# Mutations in a minibinder against an archaeal FHA domain-containing protein

The target was an FHA domain-containing protein from Archaea.

Target sequence: MGVIDVILLAAGRSSRLGRPKSLVDVDGQPLIQRIISRLHQLGQAEVTVVTNTDLLADIMLFCPSAHVVLNPDPEKGRTGSVQCGLASILERNGRLPKKVLLVPVDRPGWSVKLVSNLLESETSACPVWNDRGGHPLLMVGDDVNAVYLAERDQPLSSLVQRKPMPVDFSWLHLNIDTEADLADLLAASKEDWF

Starting binder sequence: MFTRRERRRLLREARRVVRRYRRALREAPYSEEAKALYRILLIYLREFEVSGGRKMDRFLEKFIKYSARAEEVFARG

Here is the predicted structure of the unmutated complex.
Amino acid sequence: MGVIDVILLAAGRSSRLGRPKSLVDVDGQPLIQRIISRLHQLGQAEVTVVTNTDLLADIMLFCPSAHVVLNPDPEKGRTGSVQCGLASILERNGRLPKKVLLVPVDRPGWSVKLVSNLLESETSACPVWNDRGGHPLLMVGDDVNAVYLAERDQPLSSLVQRKPMPVDFSWLHLNIDTEADLADLLAASKEDWF
Amino acid sequence: MFTRRERRRLLREARRVVRRYRRALREAPYSEEAKALYRILLIYLREFEVSGGRKMDRFLEKFIKYSARAEEVFARG
């Protein structure tokens, strides 16, 4: 049983919610705690959370089991946030991971079963539902190296050759962006897979 | 918001604070909250040391805020 490296992206600034998405209350817990708890059901997950200056302390206090790293300039691109996470893994382990699961905090629509199947892929892959690619993203091998060496403003979609993995999971595209999304998040939180 | 002189003084004080808590954690068991606050202060100190301008001041403001909380938590053991 091997270690599962996860980069959890929580560096985005606050939305129209007036508070950060990662800390939205879900049945008495911040969203990020629920996501980390689910990640640990995969097995031996090593979670690296990438966050911003404003959220660093709260996330470190809420998520004592995670490796929390700061991206001081998250507005300069999502690839830059992933690079912060990869640099942390490299520093701790002495090498880049051969596989890494990229999980945006605002895309909680995945199950342990879905991700367990995704993790079996020998190439970079993402789940697909209704002909639309979703999250999480599995990065494998040379794609991990390419992302690490890229310019921080280069889109991940231009760097990672993702194999589609069809899934029958209607929650895949759940996205937390506005107040209207909170009703959908609450509904999802009552599901067995959340 | 901080002058160069103020930044230098506060940097020296911040380093002393971090060394004190590191020493405390080596010598006795402390709560997970205390350990987390030490790591928070260490990160803000590092970013303060390598930043400039307003970014530097923001890290210092965060350091001061969480240093006050750390003092309370470390006093509890």

All structures and effects described here were computed rather than measured, with each effect resting on a model's assessment of the predicted interface.

## Glu47Leu/Lys55Tyr

The starting binder served as the first baseline. Its Glu47, on helix 2, rested against target Leu70, while Lys55, on helix 3, formed a salt bridge with target Asp73. Changing them to leucine and tyrosine, respectively, gave a large predicted loss. The mutant could not be placed reliably on the target. Removal of the salt bridge was a plausible cause, although the two mutations were not separated.

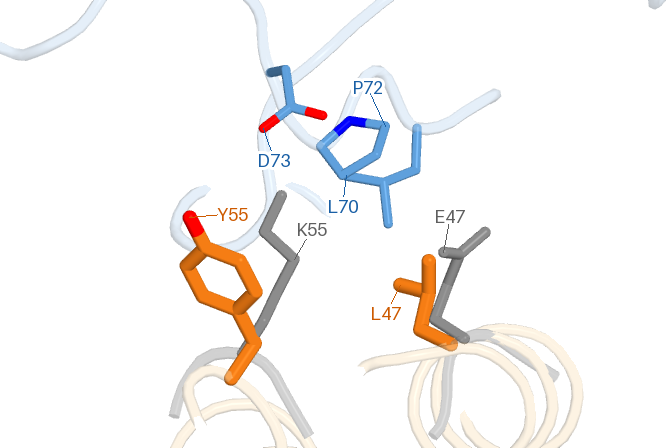
Glu47Leu/Lys55Tyr overlaid on the baseline pose, with old side chains in gray, new ones in orange and target Leu70, Pro72 and Asp73 in blue. Dashes in these pictures mark polar contacts in a single prediction; some don't hold up in repeat predictions, and the text doesn't count them.

## Leu37Val

Binder Leu37, which lay against target Leu61 from helix 2, was shortened to valine. Computed binding went down, and no dependable bound structure emerged. Valine has less reach than leucine and is less suited to a helix, so either property may have weakened this hydrophobic contact.

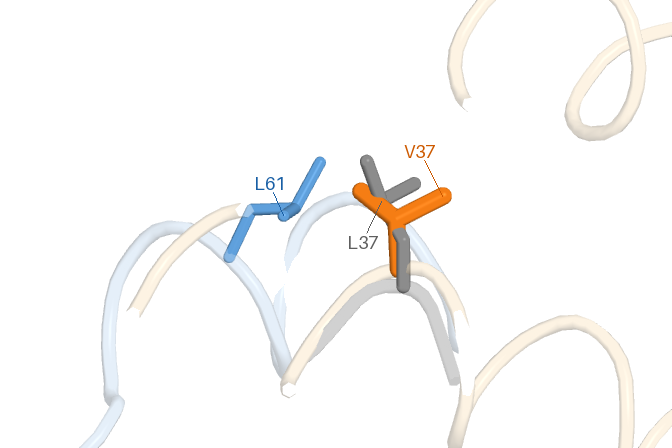
Leu37Val beside target Leu61.

## Tyr44Trp

Tyr44, on binder helix 2, hydrogen-bonded to the backbone of target Thr53 and touched target Leu56. With tryptophan in its place, the design was predicted to bind worse. Its position on the target was uncertain, but the bulkier indole, which lacks a hydroxyl, probably could not reproduce the way tyrosine combined packing with a hydrogen bond.

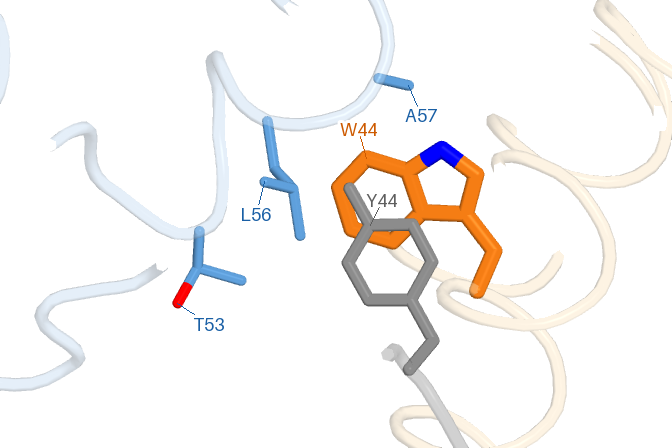
Tyr44Trp with target Thr53, Leu56 and Ala57.

## Ile43Lys

Lysine replaced Ile43, a helix 2 residue seated against target Leu56 and Met60. The mutation was predicted to be severely damaging and left no trustworthy model of the complex. A charged amine would likely have had to shed water between these nonpolar side chains, with no partner to repay the cost.

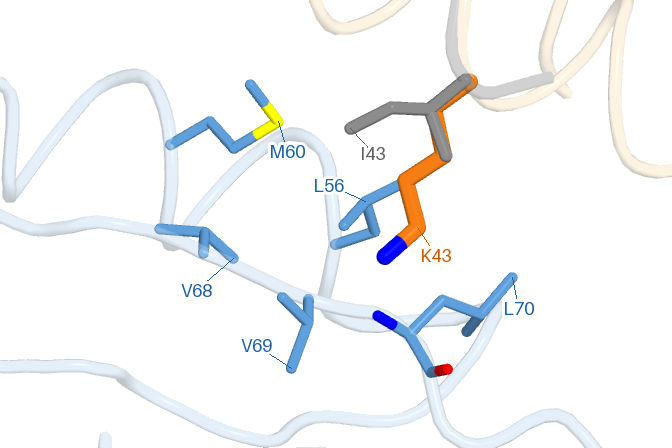
Ile43Lys overlaid on the baseline pose, near target Leu56, Met60 and Leu70.

## Lys62Leu

On binder helix 3, Lys62 only grazed target Thr53 and Asp54. Its mutation to leucine produced a large predicted gain. Leu62 settled against Thr53, suggesting that a compact nonpolar side chain fitted the threonine's methyl group better than a flexible lysine did, at least in this background. The mutant became the baseline.

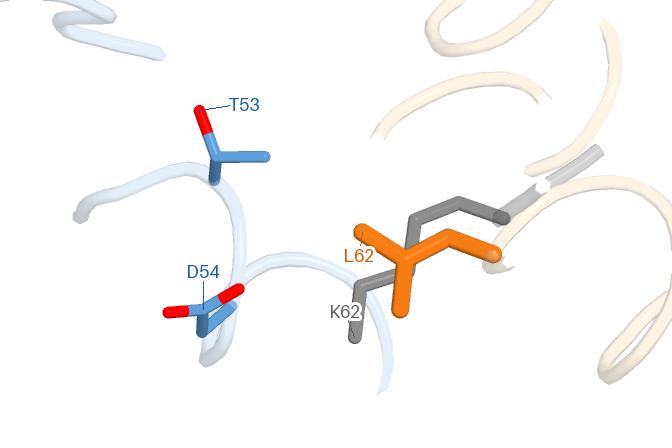
Lys62Leu beside target Thr53 and Asp54.

## Ile40Arg/Arg69Ala

This mutant put arginine at helix 2 position 40, where isoleucine contacted target Ala57, Met60 and Leu61, and alanine at helix 3 position 69, where arginine brushed the same Leu61. Predicted binding was sharply reduced, and the binder had no well-defined placement. Forcing a large charged group onto a hydrophobic patch seemed the likelier cause, though a contribution from Arg69Ala could not be excluded.

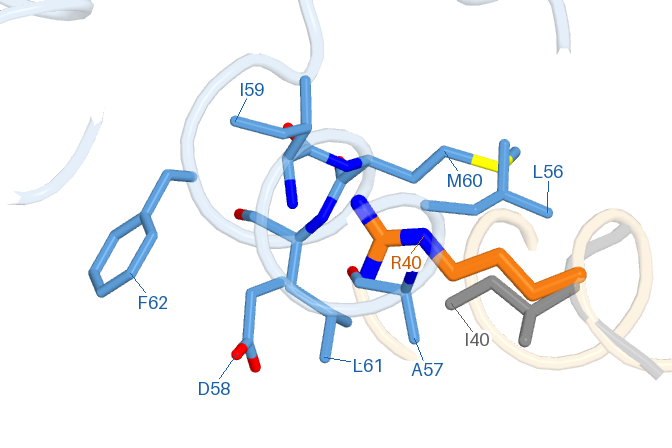
Ile40Arg overlaid on the baseline pose, with nearby target residues including Ala57, Met60 and Leu61.

## Tyr66Trp

Tyr66, on binder helix 3, leaned on target Ala57 and was exchanged for tryptophan. This design was predicted to bind better. Trp66 kept the Ala57 contact and also reached target Asp58 and Leu61. The small alanine probably left room for a broader ring to cover more of the target helix. The mutation joined Lys62Leu in the baseline.

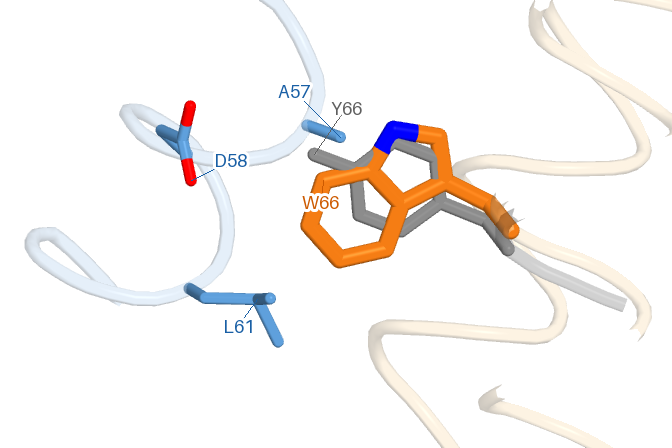
Tyr66Trp with target Ala57, Asp58 and Leu61.

## Gly52Ser

Serine was substituted for Gly52, a binder loop residue without a persistent target contact. Predicted binding was essentially unchanged. The serine did not engage the target either, and the loop apparently accommodated a small side chain. The baseline kept glycine.

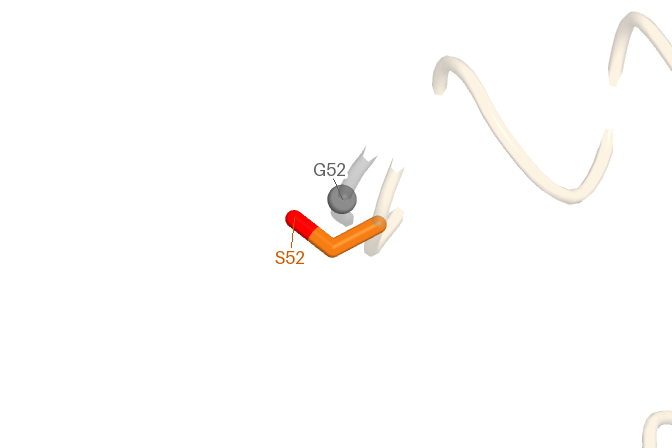
Gly52Ser, with no target residue near enough to be drawn.

## Arg58Glu

Arg58, on binder helix 3, formed a salt bridge with target Asp54. Reversing its charge with glutamate led to a predicted loss. Glu58 made contact with target Thr53, but its carboxylate lay close to that of Asp54. Exchanging attraction for repulsion probably outweighed the packing.

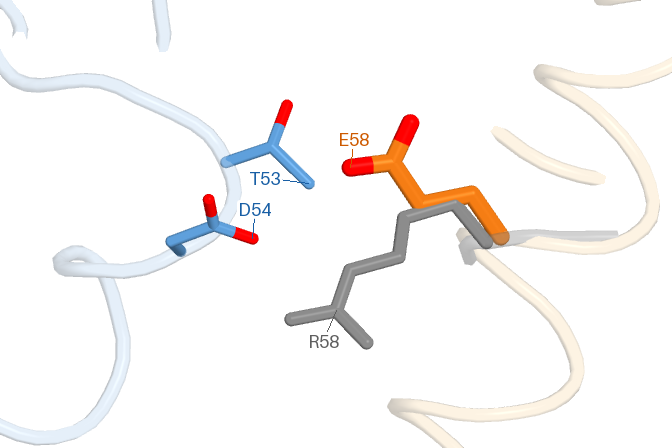
Arg58Glu beside target Thr53 and Asp54.

## Phe48Ala/Phe59Leu

Two binder phenylalanines were replaced together. Phe48, on helix 2, had no lasting target contact and became alanine, while Phe59, on helix 3, touched target Thr53 and Leu70 and became leucine. Computed binding went up, and both mutations entered the baseline.

Ala48 stayed out of the interface, and Leu59 retained only the Thr53 contact. Elsewhere, binder Ile43 now reached target Leu70, and binder Glu47 reached target Pro72. Removing bulk may have let helix 2 settle closer to this part of the target, but neither mutation could be credited alone.

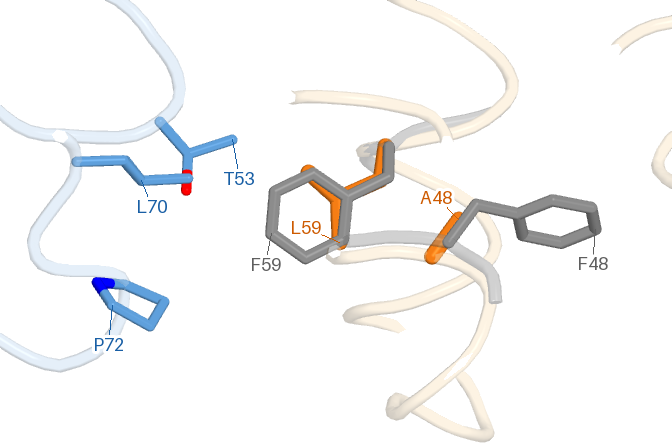
Phe48Ala/Phe59Leu with target Thr53, Leu70 and Pro72.

## Arg39Ile/Arg58Tyr

Arg39 of helix 2, which lay along target Met60, became isoleucine, and Arg58 of helix 3, the partner of target Asp54, became tyrosine. The pair was predicted to bind much worse. Ile39 still touched Met60, and Tyr58 contacted target Thr53 and Asp54, hydrogen-bonding to the latter. However, the salt bridge was gone, and binder Ile43 lost Met60. A neutral hydrogen bond may have been a poor substitute for the charge pair, although Arg39Ile could also have contributed.

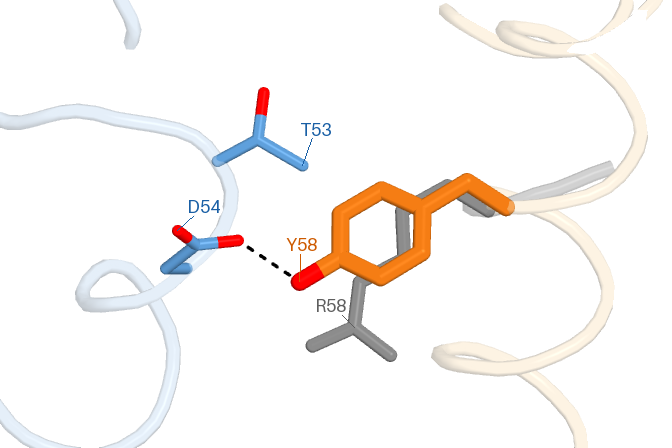
Arg58Tyr beside target Thr53 and Asp54.

## Met56Arg/Leu62Lys

On binder helix 3, arginine replaced Met56, which had no regular target contact, and Leu62, which rested on target Thr53, reverted to lysine. Computed binding stayed about level, and the baseline was retained. Arg56 found no stable partner, whereas Lys62 now lay against target Asp54 and formed a salt bridge with it.

That bridge may have offset the lost leucine packing. Because lysine had made only marginal contact in the starting design, its value at this position appeared to depend on the surrounding sequence.

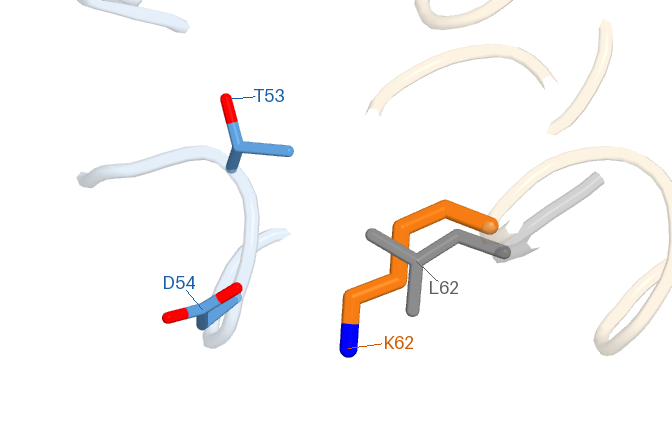
Leu62Lys with target Thr53 and Asp54.

## Ile40Val/Leu59Pro

Ile40 of helix 2, in contact with target Ala57, Met60 and Leu61, was trimmed to valine, and Leu59 of helix 3, next to target Thr53, became proline. The combination was predicted to be tolerated, with no clear advantage, and was not carried forward.

Val40 held Ala57 and Met60 but not Leu61, Pro59 only skimmed Thr53, and binder Ile43 lost Met60. Meanwhile, binder Glu47 gained packing and a hydrogen bond with Thr53, which perhaps compensated. Proline usually disrupts helices, but its location near the start of this one may have limited the cost.

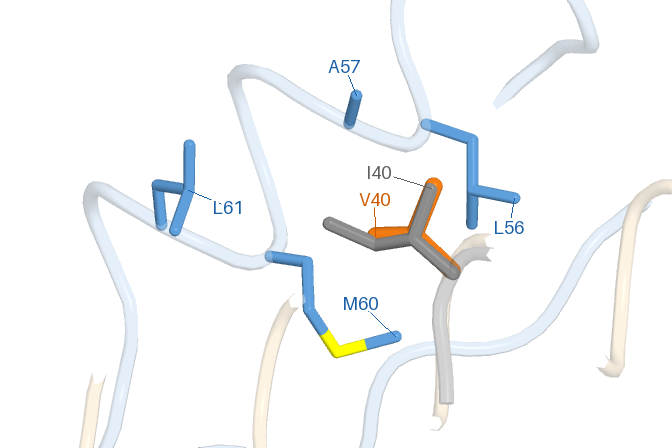
Ile40Val among target Leu56, Ala57, Met60 and Leu61.

## Arg58Lys

Lysine took the place of binder Arg58, the helix 3 residue paired with target Asp54. There was no appreciable predicted gain or loss, and arginine stayed in the baseline. Lys58 preserved the salt bridge, although it approached the similarly charged target Arg13 and binder Ile43 lost its contact with target Met60. Set beside the glutamate and tyrosine mutants, this suggested that positive charge mattered more here than exact shape.

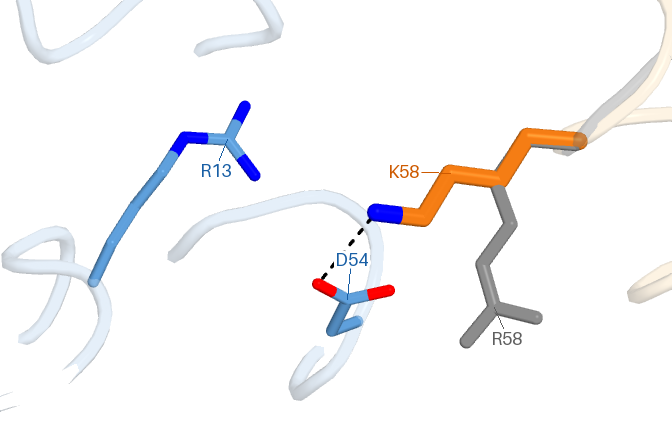
Arg58Lys with target Arg13 and Asp54.

## Ala36Leu/Leu59Phe

Ala36, on helix 2 at the fringe of target Met60 and Leu61, was enlarged to leucine, while Leu59, touching target Thr53 from helix 3, returned to phenylalanine. Predicted binding was little changed, so neither mutation was kept.

Leu36 reached Leu61, Phe59 spanned target Thr53 and Leu70, and binder Trp66 picked up target Asp58, a contact that came and went between models. In exchange, binder Ile43 lost Leu70 and binder Glu47 lost target Pro72. These changes may have cancelled out, and they fitted the idea that a ring at position 59 held helix 2 away from that region.

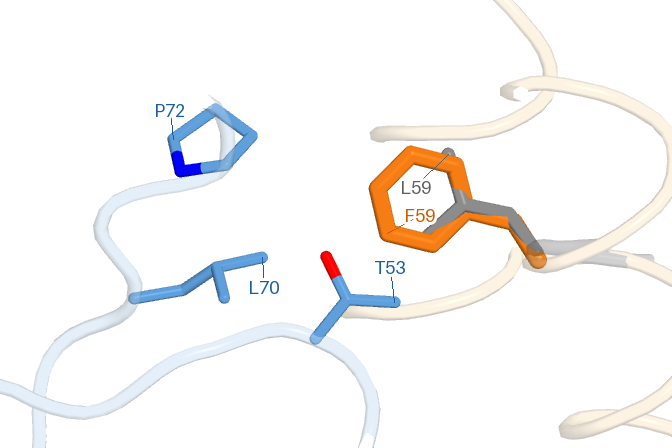
Leu59Phe with target Thr53, Leu70 and Pro72.

## Glu47Tyr

Binder Glu47, which met target Leu70 and Pro72 from helix 2, was mutated to tyrosine. The change was predicted to be roughly neutral and was not adopted. Tyr47 maintained both contacts and added a hydrogen bond to the Leu70 backbone. A negative charge therefore seemed dispensable here, but the contacts did not explain why the added bond brought no benefit.

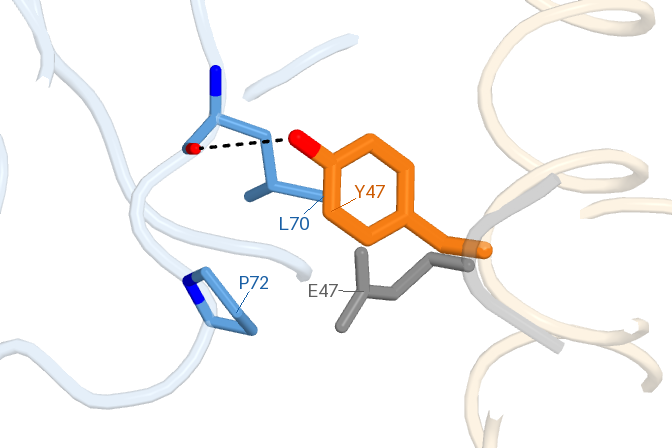
Glu47Tyr beside target Leu70 and Pro72.

## Trp66Arg

Arginine was introduced on helix 3 in place of Trp66, which covered target Ala57 and Leu61. Computed binding went down steeply, and no bound arrangement could be assigned with confidence. Since tyrosine had been workable and tryptophan better, this site probably needed a broad aromatic face that a flexible, charged side chain could not supply.

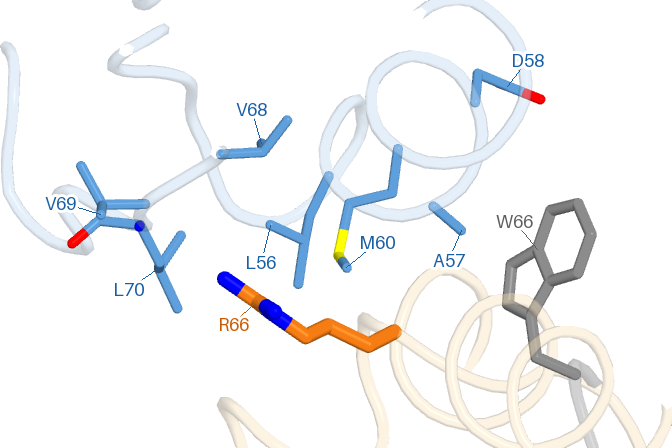
Trp66Arg overlaid on the baseline pose, with target residues including Leu56, Ala57, Asp58 and Met60.

## Ile40Thr

Ile40, the helix 2 residue nestled among target Ala57, Met60 and Leu61, was changed to threonine. A large predicted loss followed, with a complex too uncertain for its contacts to be read. Valine, of nearly the same shape as threonine, had been tolerated alongside Leu59Pro. The likely problem was therefore a hydroxyl on a nonpolar surface, more than the reduction in size.

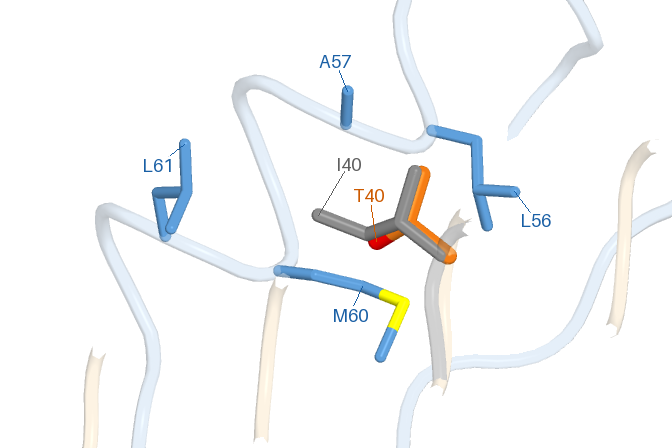
Ile40Thr overlaid on the baseline pose, near target Leu56, Ala57, Met60 and Leu61.

## Phe48Ala/Phe59Leu/Lys62Leu/Tyr66Trp

The best design overall was the baseline reached by adding Phe48Ala/Phe59Leu to Lys62Leu and Tyr66Trp. It was predicted to bind far better than the starting binder, and its interface was modelled with confidence.

Final binder sequence: MFTRRERRRLLREARRVVRRYRRALREAPYSEEAKALYRILLIYLREAEVSGGRKMDRLLELFIKWSARAEEVFARG

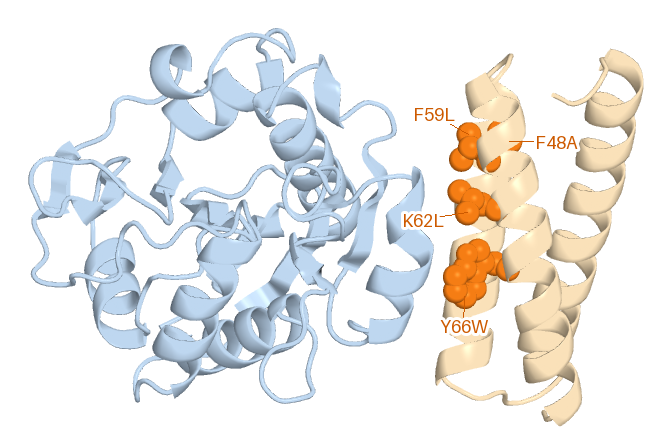
The final complex, with the target in pale blue, the binder in pale orange and the side chains that differ from the start as orange spheres.

## What the predictions favored

Above all, the predictions favored nonpolar coverage of the target helix bearing Leu56, Ala57, Met60 and Leu61. The binder supplied this through leucine at position 37, branched hydrophobic residues at 40 and 43, and a large aromatic at 66, preferably tryptophan. Greater size did not help everywhere: position 44 preferred tyrosine, which hydrogen-bonded to the backbone of target Thr53.

Around this core, the models favored leucines at binder positions 59 and 62 against Thr53, with alanine at 48, although alternatives at 59 and 62 were tolerated in double mutants. Position 58 did best with arginine or lysine opposite target Asp54. Binder Lys55 made a similar pair with target Asp73, though it was never tested alone, and position 47 accepted glutamate or tyrosine against target Leu70 and Pro72.

The predictions argued against shortening binder Leu37, enlarging Tyr44 or giving up the positive charge at 58, and most consistently against placing charged or small polar side chains in the hydrophobic core formed by positions 40, 43 and 66.